The surface covered by this binder is a patch of helices and loops, with both charged and hydrophobic side chains, on a (2Fe-2S) ferredoxin domain-containing protein from Sphingomonadaceae. The binder is an antibody Fv. All the structures and binding effects here come from computation, and none has been measured.

Target: MTTVRSDWSRTVLVCAKCSKKLGGGFGPRGKTSLAKALRKELGVKLGRKAPIGIVEVKCLKVCPRGAVTVVDSNDSRTWQIVRAGAPLETVIDALGLDRPDLNGSSQVQHDSAILEA

Starting binder: VH: DVQLQESGPSLVKPSQTLSLTCSVTGDSDFGLGKSWIRKFPGNRLEYMGYVTYDGSASYNPSLKSRISITRDTSKNQYYLDLNSVTTEDTATYYCANRFLGYWGQGTLVTVSA VL: DIVLTQSPATLSVTPGNSVSLSCRASQSISPSLHWYQQKSHESPRLLIKYASDLSSGIPSRFSGSGSGTDFTLSINSVETEDFGMYFCQQSYQDIPTFGGGTKLEIK

Backbone model:
Amino acid sequence: MTTVRSDWSRTVLVCAKCSKKLGGGFGPRGKTSLAKALRKELGVKLGRKAPIGIVEVKCLKVCPRGAVTVVDSNDSRTWQIVRAGAPLETVIDALGLDRPDLNGSSQVQHDSAILEA
Amino acid sequence: DVQLQESGPSLVKPSQTLSLTCSVTGDSDFGLGKSWIRKFPGNRLEYMGYVTYDGSASYNPSLKSRISITRDTSKNQYYLDLNSVTTEDTATYYCANRFLGYWGQGTLVTVSA
Amino acid sequence: DIVLTQSPATLSVTPGNSVSLSCRASQSISPSLHWYQQKSHESPRLLIKYASDLSSGIPSRFSGSGSGTDFTLSINSVETEDFGMYFCQQSYQDIPTFGGGTKLEIK
Repeated sequence: MTTVRSDWSRTVLVCAKCSKKLGGGFGPRGKTSLAKALRKELGVKLGRKAPIGIVEVKCLKVCPRGAVTVVDSNDSRTWQIVRAGAPLETVIDALGLDRPDLNGSSQVQHDSAILEA
Repeated sequence: DVQLQESGPSLVKPSQTLSLTCSVTGDSDFGLGKSWIRKFPGNRLEYMGYVTYDGSASYNPSLKSRISITRDTSKNQYYLDLNSVTTEDTATYYCANRFLGYWGQGTLVTVSA
Repeated sequence: DIVLTQSPATLSVTPGNSVSLSCRASQSISPSLHWYQQKSHESPRLLIKYASDLSSGIPSRFSGSGSGTDFTLSINSVETEDFGMYFCQQSYQDIPTFGGGTKLEIK
């Protein structure tokens, strides 16, 4: 099996159908899809050289009214329902995209940083 | 174990440029952006600005003409340059995660003739 | 800029008693108000995010409430380790601002 390297430390899946039904739902005019708005806010591009993958998938079969379903690869048992117009910083915080990476190996690093701050 | 560590000179003369480095050490940090904040004598905090992964920055309007925040993706370092300093720029300078959930130790910079 | 006004400037309390700290914003900012603790010789520590969400690792004696322009940090049964400075911070704007702080000191 042939492989291709990526720099993605995690993957965020965003329901495209939800975004389409909202006509976007995010950004200053409310017309930007959540995936695009998150990428712009974080300054990340599509592609394997980005630090994370924020990608749209067709449909996650959870079709919330006025909101977008989001799945984080690091916590796939708990799906996020993001209401249209939610402040992007709350979405970034809920997805853990502004915290030092724990490498999935230890809660001690996160707890130690909090305790020492 | 991930830490943010500020470094640079502790004393700068008026009219010079204050230059600080924020180094991320330990396990990987996906580097989605960092903020600079300063604390003046008397406990007043001022947010200075941030830089995102692609190098885009946004600055406090009060500093806009004098400030530059940049990053070096290969070194996982973030930089603060503040031009034309005066004694009123004496403060403890912090780097932090973009939305301020995790702060470095801070470094005191004194501006004095 | 959004001005955050914290009161009181200094609050003296005997350990074991409860206190409330006020932060008022010059415009509505819900829920984008956060609370920090800073002890002597330490960096600020995030206590409460988004008005009421307890940050990871923060003792449950801390709580946040309020909306619109009026926000409160409550400390139930103050412990000796809680003395220090407390700041509120808004993230409603792209460039956030901080309150002037409340000093919590032993009575």

Residues are numbered sequentially along each chain, not by a standard antibody scheme. Each mutant is built on the reference, the best design so far, and compared with it. The starting binder is the first reference.

What does heavy-chain F30S do in CDR-H1?

Prediction: The mutant is predicted to bind worse. The phenylalanine packs against target R10, I52, L97 and D101, whereas serine only grazes target P51 and L97. The pose shifts, and although heavy-chain S28 reaches target P100, heavy-chain Y53 loses its backbone hydrogen bond to target L42. Serine is probably too small for this partly hydrophobic spot.

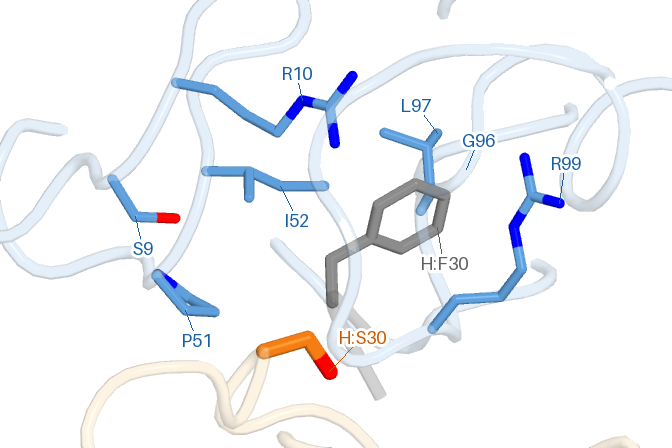
Heavy-chain F30S, with the old side chain gray, the new one orange, and target residues including R10, P51, I52 and L97 blue. Each close-up shows one of several predicted models, with close polar atoms joined by dashes; the discussion ignores those that don't recur across predictions.

How does heavy-chain Y53Q, in CDR-H2, compare with the reference?

Prediction: It scores below the reference. Glutamine keeps the tyrosine's contact with target P51 but not its backbone hydrogen bond to target L42. Heavy-chain L32 also leaves P51, while heavy-chain S28 and F30 pick up target P100 and S9. Since that bond involves no side chain, the ring may act by holding the loop in position.

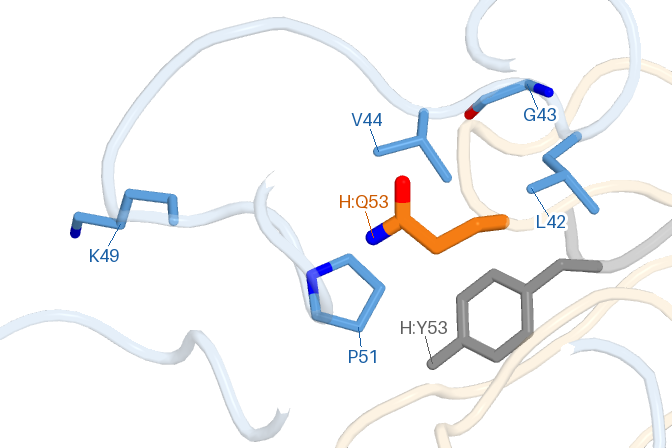
Heavy-chain Y53Q beside target L42, V44 and P51.

What follows from heavy-chain N97E in CDR-H3?

Prediction: This swap is expected to reduce affinity sharply. The asparagine packs on target D98 and hydrogen-bonds to its backbone. The mutant has no reliable pose, so its contacts are unknown, but a longer, negatively charged side chain is plausibly a poor neighbor for an aspartate.

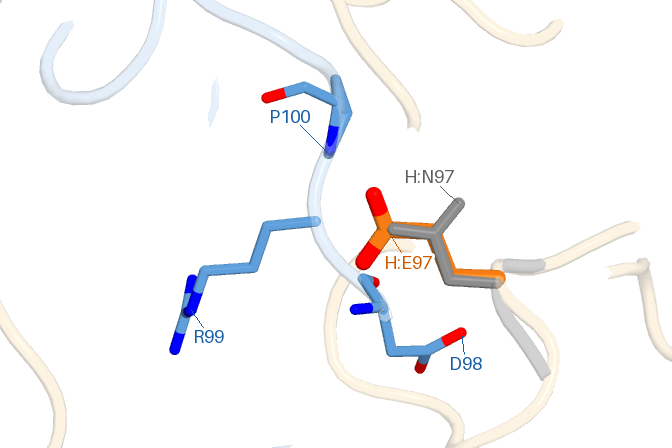
Heavy-chain N97E, laid onto the reference pose, near target D98, R99 and P100.

What if the CDR-H2 tyrosine becomes leucine, in heavy-chain Y53L?

Prediction: Binding is predicted to be much worse. Like glutamine, leucine touches target P51 but loses the backbone bond to target L42. Heavy-chain L32 trades P51 for target D98. Hydrophobicity alone seems not to replace the ring, though the contacts do not explain why leucine costs more than glutamine.

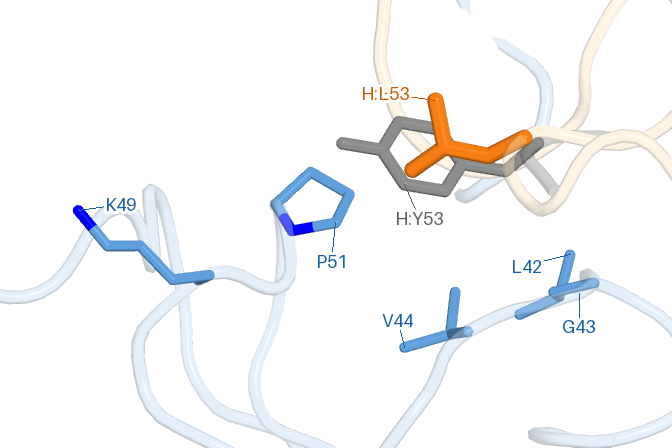
Heavy-chain Y53L with target L42, V44 and P51.

How does the neighboring swap, heavy-chain T52Y, fare?

Prediction: It scores far below the reference. The threonine rests against target L42, and with tyrosine there the complex cannot be placed with confidence. A broad, rigid ring may not fit where this loop meets the end of a target helix.

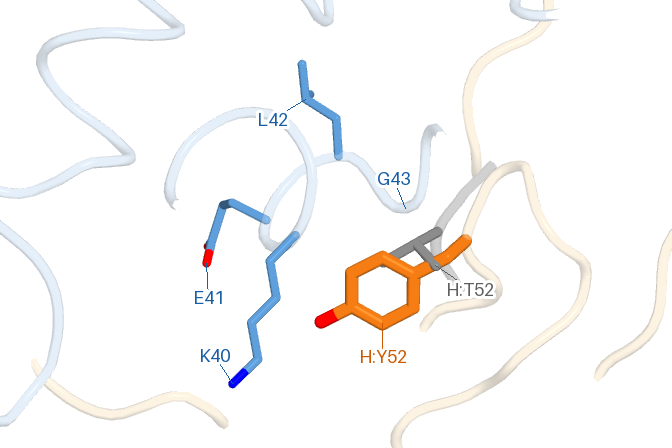
Heavy-chain T52Y near target K40, E41, L42 and G43.

What is the effect of heavy-chain R98K in CDR-H3?

Prediction: A large loss of affinity is expected. The arginine forms a salt bridge with target E41 and hydrogen-bonds to its backbone, while its own backbone bonds to target D98. The lysine mutant yields no dependable pose. Lysine keeps the charge, so arginine's reach and its branched hydrogen-bonding tip probably matter too.

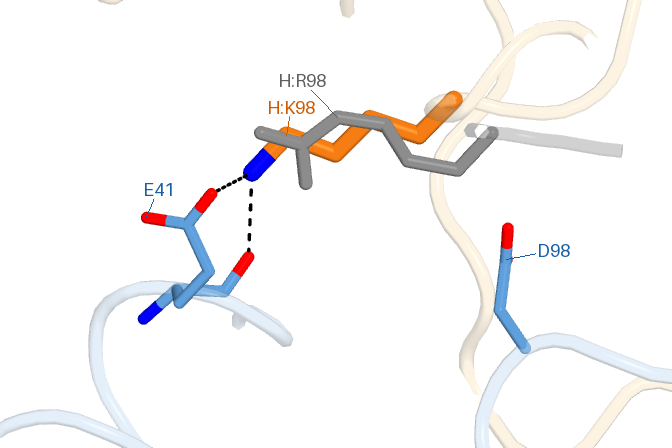
Heavy-chain R98K with target E41 and D98.

What happens when heavy-chain D29K in CDR-H1 is paired with light-chain D53N in CDR-L2?

Prediction: The pair is predicted to bind better, and both swaps enter the reference. Neither aspartate has a steady contact with the target. Now the lysine packs on target S9 and the asparagine on target D111, while heavy-chain F30 lets go of target L97. Shedding negative charge may suit a site with many acidic residues, but the gain cannot be assigned to either swap alone.

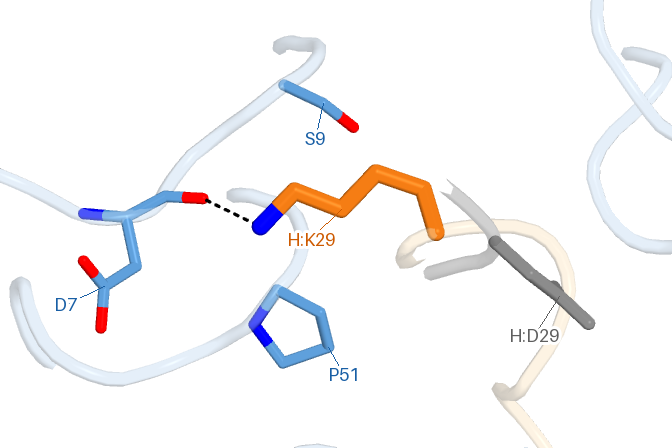
Heavy-chain D29K near target D7, S9 and P51, with the old binder laid onto the new pose.

Where does heavy-chain G101R, in CDR-H3, stand against this reference?

Prediction: The mutant scores below it. The glycine makes no lasting contact, whereas arginine packs on target D93 and forms a salt bridge with it. However, it also lies near the like charge of target R99, and heavy-chain R98 loses its backbone bond to target D98. Repulsion and a disturbed loop may outweigh the new bridge.

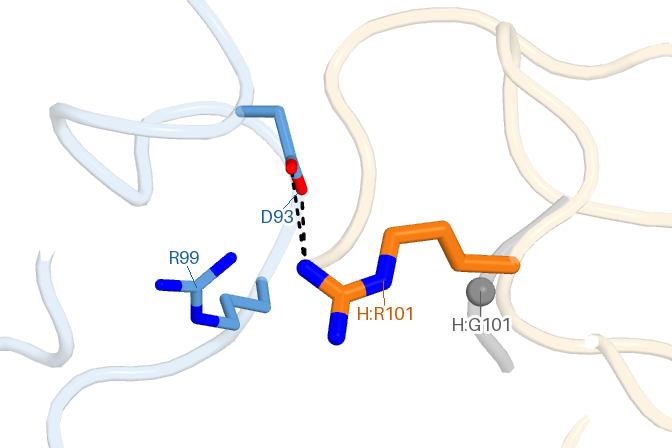
Heavy-chain G101R with target D93 and R99.

What does heavy-chain T52K do in CDR-H2?

Prediction: The swap is expected to enhance affinity and is carried forward. Where threonine touches only target L42, lysine packs along target E41, L42 and G43 and hydrogen-bonds to the backbone of target K40. Heavy-chain Y53 also gains target V44. A slender, flexible side chain can probably follow this surface as tyrosine cannot, bringing its amine to a carbonyl at the helix end.

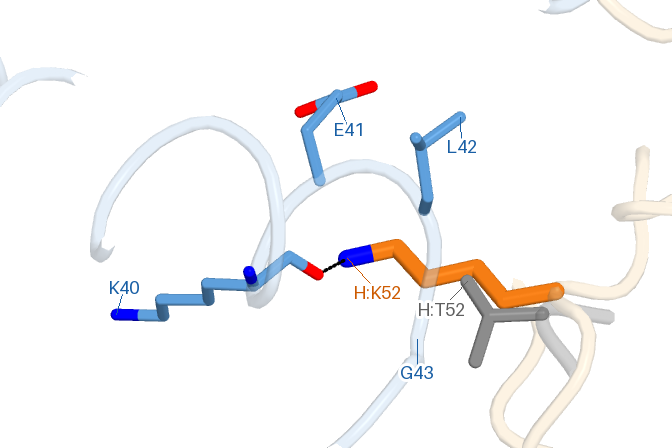
Heavy-chain T52K alongside target K40, E41, L42 and G43.

With that lysine next door, how does heavy-chain Y53R fare?

Prediction: It is predicted to bind much worse. Arginine keeps target P51 but loses target V44 and the backbone bond to target L42. The pose moves, and CDR-H1 rearranges: heavy-chain K29 leaves target S9, heavy-chain L32 exchanges target P51 and I52 for D98, and heavy-chain F30 settles on target I52 and L97. Polar, aliphatic and basic replacements all lose the same backbone bond, suggesting that tyrosine's shape supports it.

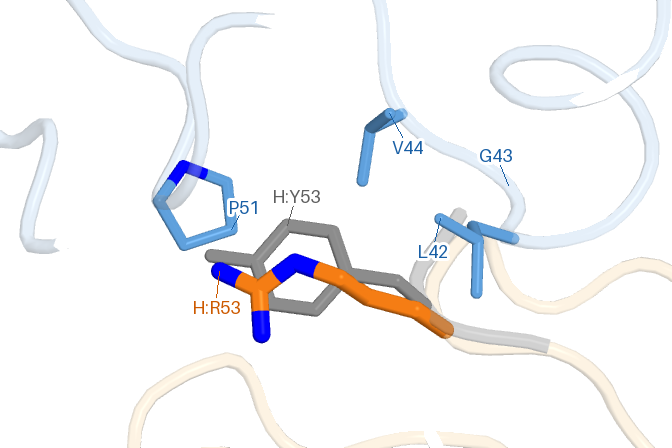
Heavy-chain Y53R near target L42, G43, V44 and P51.

What comes of combining heavy-chain D27F in CDR-H1 with heavy-chain Y102K in CDR-H3?

Prediction: Together they score far below the reference. Position 27 moves from target L102 to target P100. At position 102, the tyrosine packs on target R99 and P100, but lysine finds no steady partner. Losing that ring is a plausible cause, though the two swaps are not tested separately.

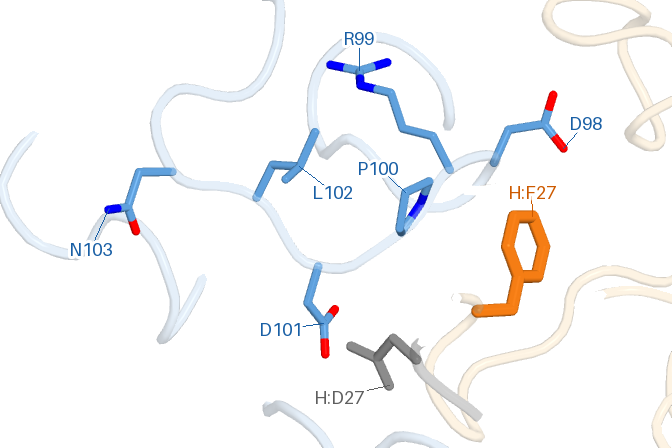
Heavy-chain D27F beside target P100, D101 and L102.

How do heavy-chain L32F in CDR-H1 and heavy-chain D54Y in CDR-H2 work together?

Prediction: They are expected to reduce affinity greatly. Phenylalanine keeps the leucine's contacts with target L42 and I52, drops P51, and adds V44 and L97. Tyrosine keeps the aspartate's backbone bond and packing with target G43 and extends to V44 and K45. Light-chain Y50 gains a hydrogen bond to the backbone of target T90. Yet heavy-chain K52 comes off target E41 and L42, and heavy-chain K29 off target S9, so the added bulk may be displacing useful contacts.

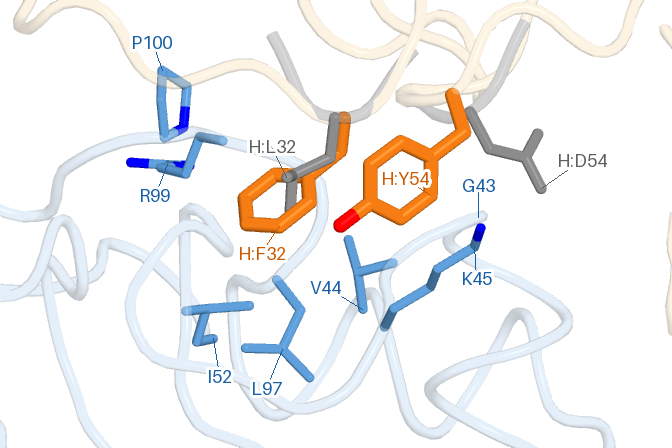
Heavy-chain L32F and D54Y among target G43, V44, K45, I52 and L97.

What about heavy-chain R98I with heavy-chain L100Y, both in CDR-H3?

Prediction: The mutant is predicted to bind far worse, and its pose is uncertain. Isoleucine cannot supply the arginine's salt bridge or side-chain hydrogen bond to target E41. The leucine only brushes target D98, and what tyrosine does in its place is unknown. The result fits a need for arginine at 98 without isolating it.

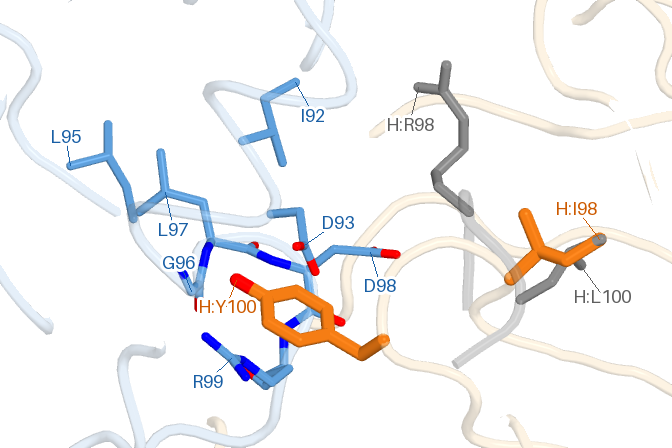
Heavy-chain R98I and L100Y, laid onto the reference pose, near target D93, L97, D98 and R99.

What results from heavy-chain K52D together with heavy-chain D54E in CDR-H2?

Prediction: This mutant scores well below the reference. Glutamate at 54 preserves the backbone bond and packing with target G43. Aspartate at 52 touches only G43, giving up target K40, E41 and L42, and heavy-chain Y53 loses its backbone bond to L42. The contacts point toward position 52, where a short acid cannot donate a hydrogen bond to a carbonyl, but D54E may contribute.

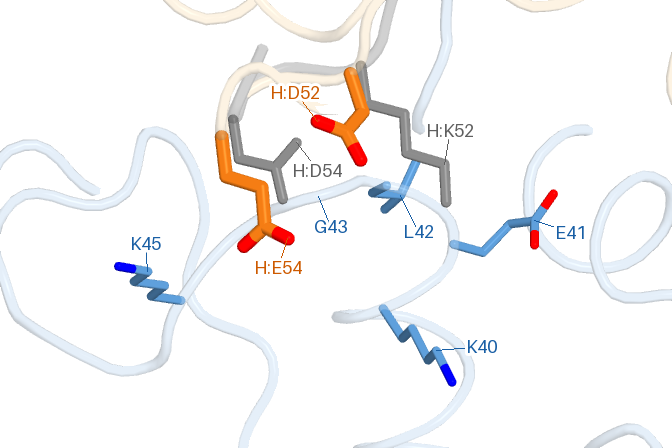
Heavy-chain K52D and D54E with target K40, E41, L42 and G43.

What does light-chain S32L do in CDR-L1?

Prediction: Binding is predicted to be better, and this mutant becomes the reference. The serine has no steady target contact, while leucine reaches target P87. Covering the proline's nonpolar ring probably accounts for the gain, even though heavy-chain L32 loses its contact with target I52.

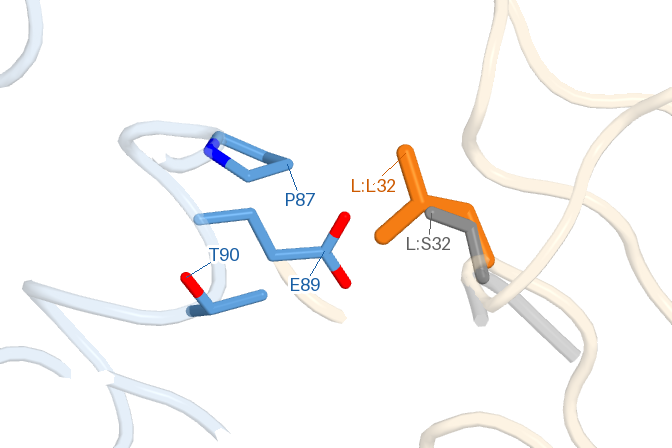
Light-chain S32L near target P87, E89 and T90.

How does heavy-chain R98K fare on the present reference?

Prediction: It is expected to reduce affinity, though less severely than before. This time a pose is available, and lysine keeps the salt bridge with target E41. The hydrogen bonds to the backbone of E41 and to target D98 are both gone, which supports the idea that charge is only part of arginine's job.

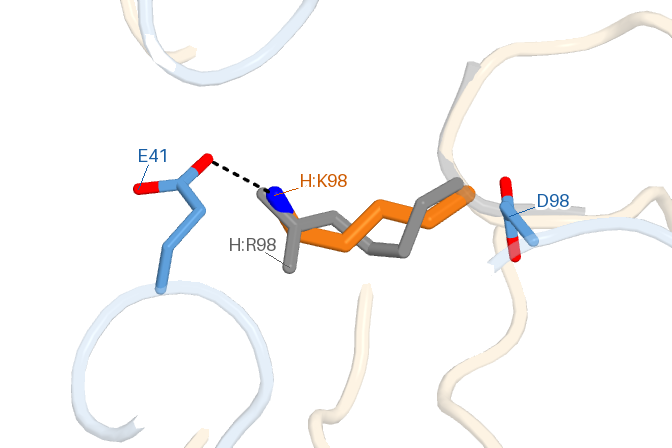
Heavy-chain R98K shown with target E41 and D98.

What does reversing a CDR-H1 charge with heavy-chain D27R do?

Prediction: The mutant scores about level with the reference, so the swap is not kept. The aspartate hydrogen-bonds to the backbone of target D101 and packs on target L102. Arginine makes only glancing contact with target D101, L102 and N103, suggesting that the aspartate's contacts contribute little.

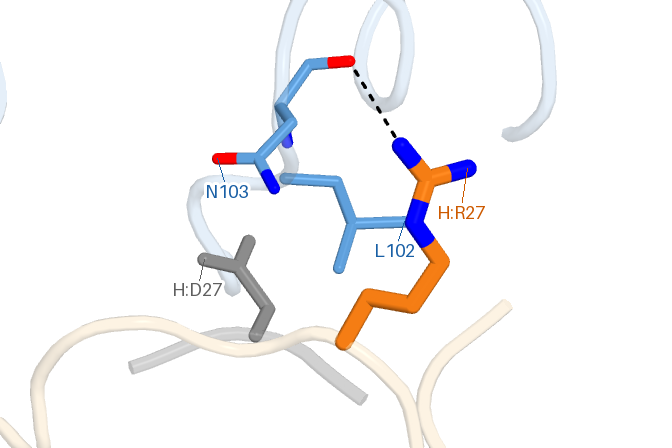
Heavy-chain D27R near target L102 and N103, with the old binder laid onto the new pose.

What is the joint effect of heavy-chain Y102Q in CDR-H3 and light-chain L32N in CDR-L1?

Prediction: A steep fall in affinity is expected. Glutamine just skims target P100, where tyrosine packs on both R99 and P100, and asparagine loses the leucine's hold on target P87. Heavy-chain N97 also loses a hydrogen bond to target D98, and light-chain Y50 its packing on target D93. Each swap withdraws nonpolar surface from a proline, so both may share the cost.

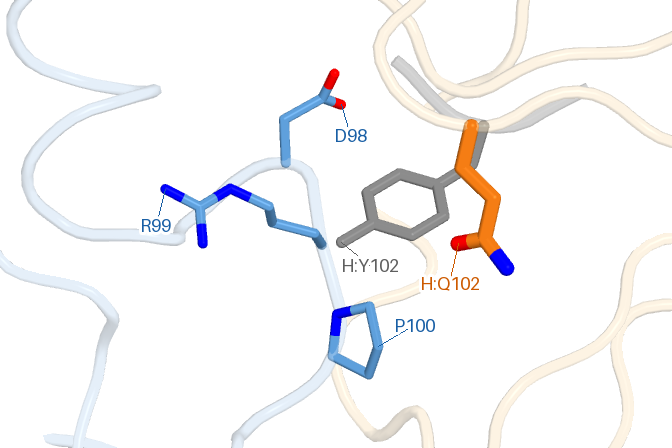
Heavy-chain Y102Q beside target D98, R99 and P100.

The best design overall carries heavy-chain D29K and T52K with light-chain S32L and D53N. It is predicted to bind far better than the starting binder, and its interface is modelled with confidence.

Final binder: VH: DVQLQESGPSLVKPSQTLSLTCSVTGDSKFGLGKSWIRKFPGNRLEYMGYVKYDGSASYNPSLKSRISITRDTSKNQYYLDLNSVTTEDTATYYCANRFLGYWGQGTLVTVSA VL: DIVLTQSPATLSVTPGNSVSLSCRASQSISPLLHWYQQKSHESPRLLIKYASNLSSGIPSRFSGSGSGTDFTLSINSVETEDFGMYFCQQSYQDIPTFGGGTKLEIK

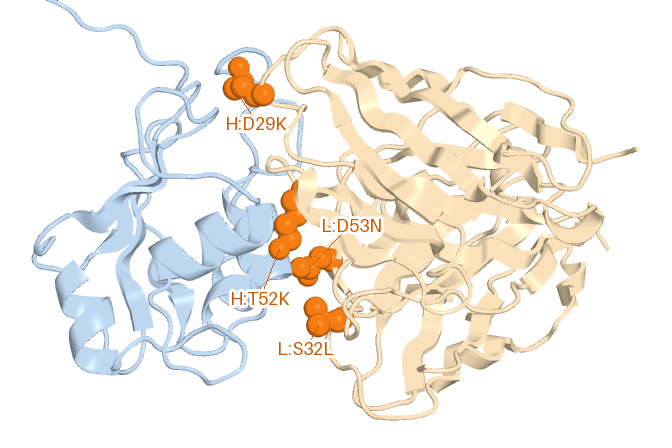
The whole final complex, with the target pale blue, the binder pale orange and the side chains that differ from the start as orange spheres.

On this target, the predictions favor a binder that hydrogen-bonds to the backbone from target K40 to G43 and around target D98. That calls for arginine at heavy-chain 98 to engage target E41, asparagine at heavy-chain 97 against target D98, lysine at heavy-chain 52 to reach target K40, and tyrosine at heavy-chain 53 beside target L42 and P51. Heavy-chain F99 and light-chain K49, Y50 and S91 cover the target helix bearing E89 to D93, though no mutant tests them.

Around that core, the predictions favor nonpolar packing: phenylalanine at heavy-chain 30, leucine at light-chain 32 on target P87 and, judging only from paired swaps, tyrosine at heavy-chain 102 on target P100. Heavy-chain K29 and light-chain N53 are favored as a pair, while heavy-chain 27 accepts either charge.

They disfavor an acid at heavy-chain 97 and probably at 52, tyrosine at heavy-chain 52, aromatic rings at heavy-chain 32 and 54 together, and arginine at heavy-chain 101 near target R99. A new contact is unlikely to pay if it costs a backbone hydrogen bond in the core.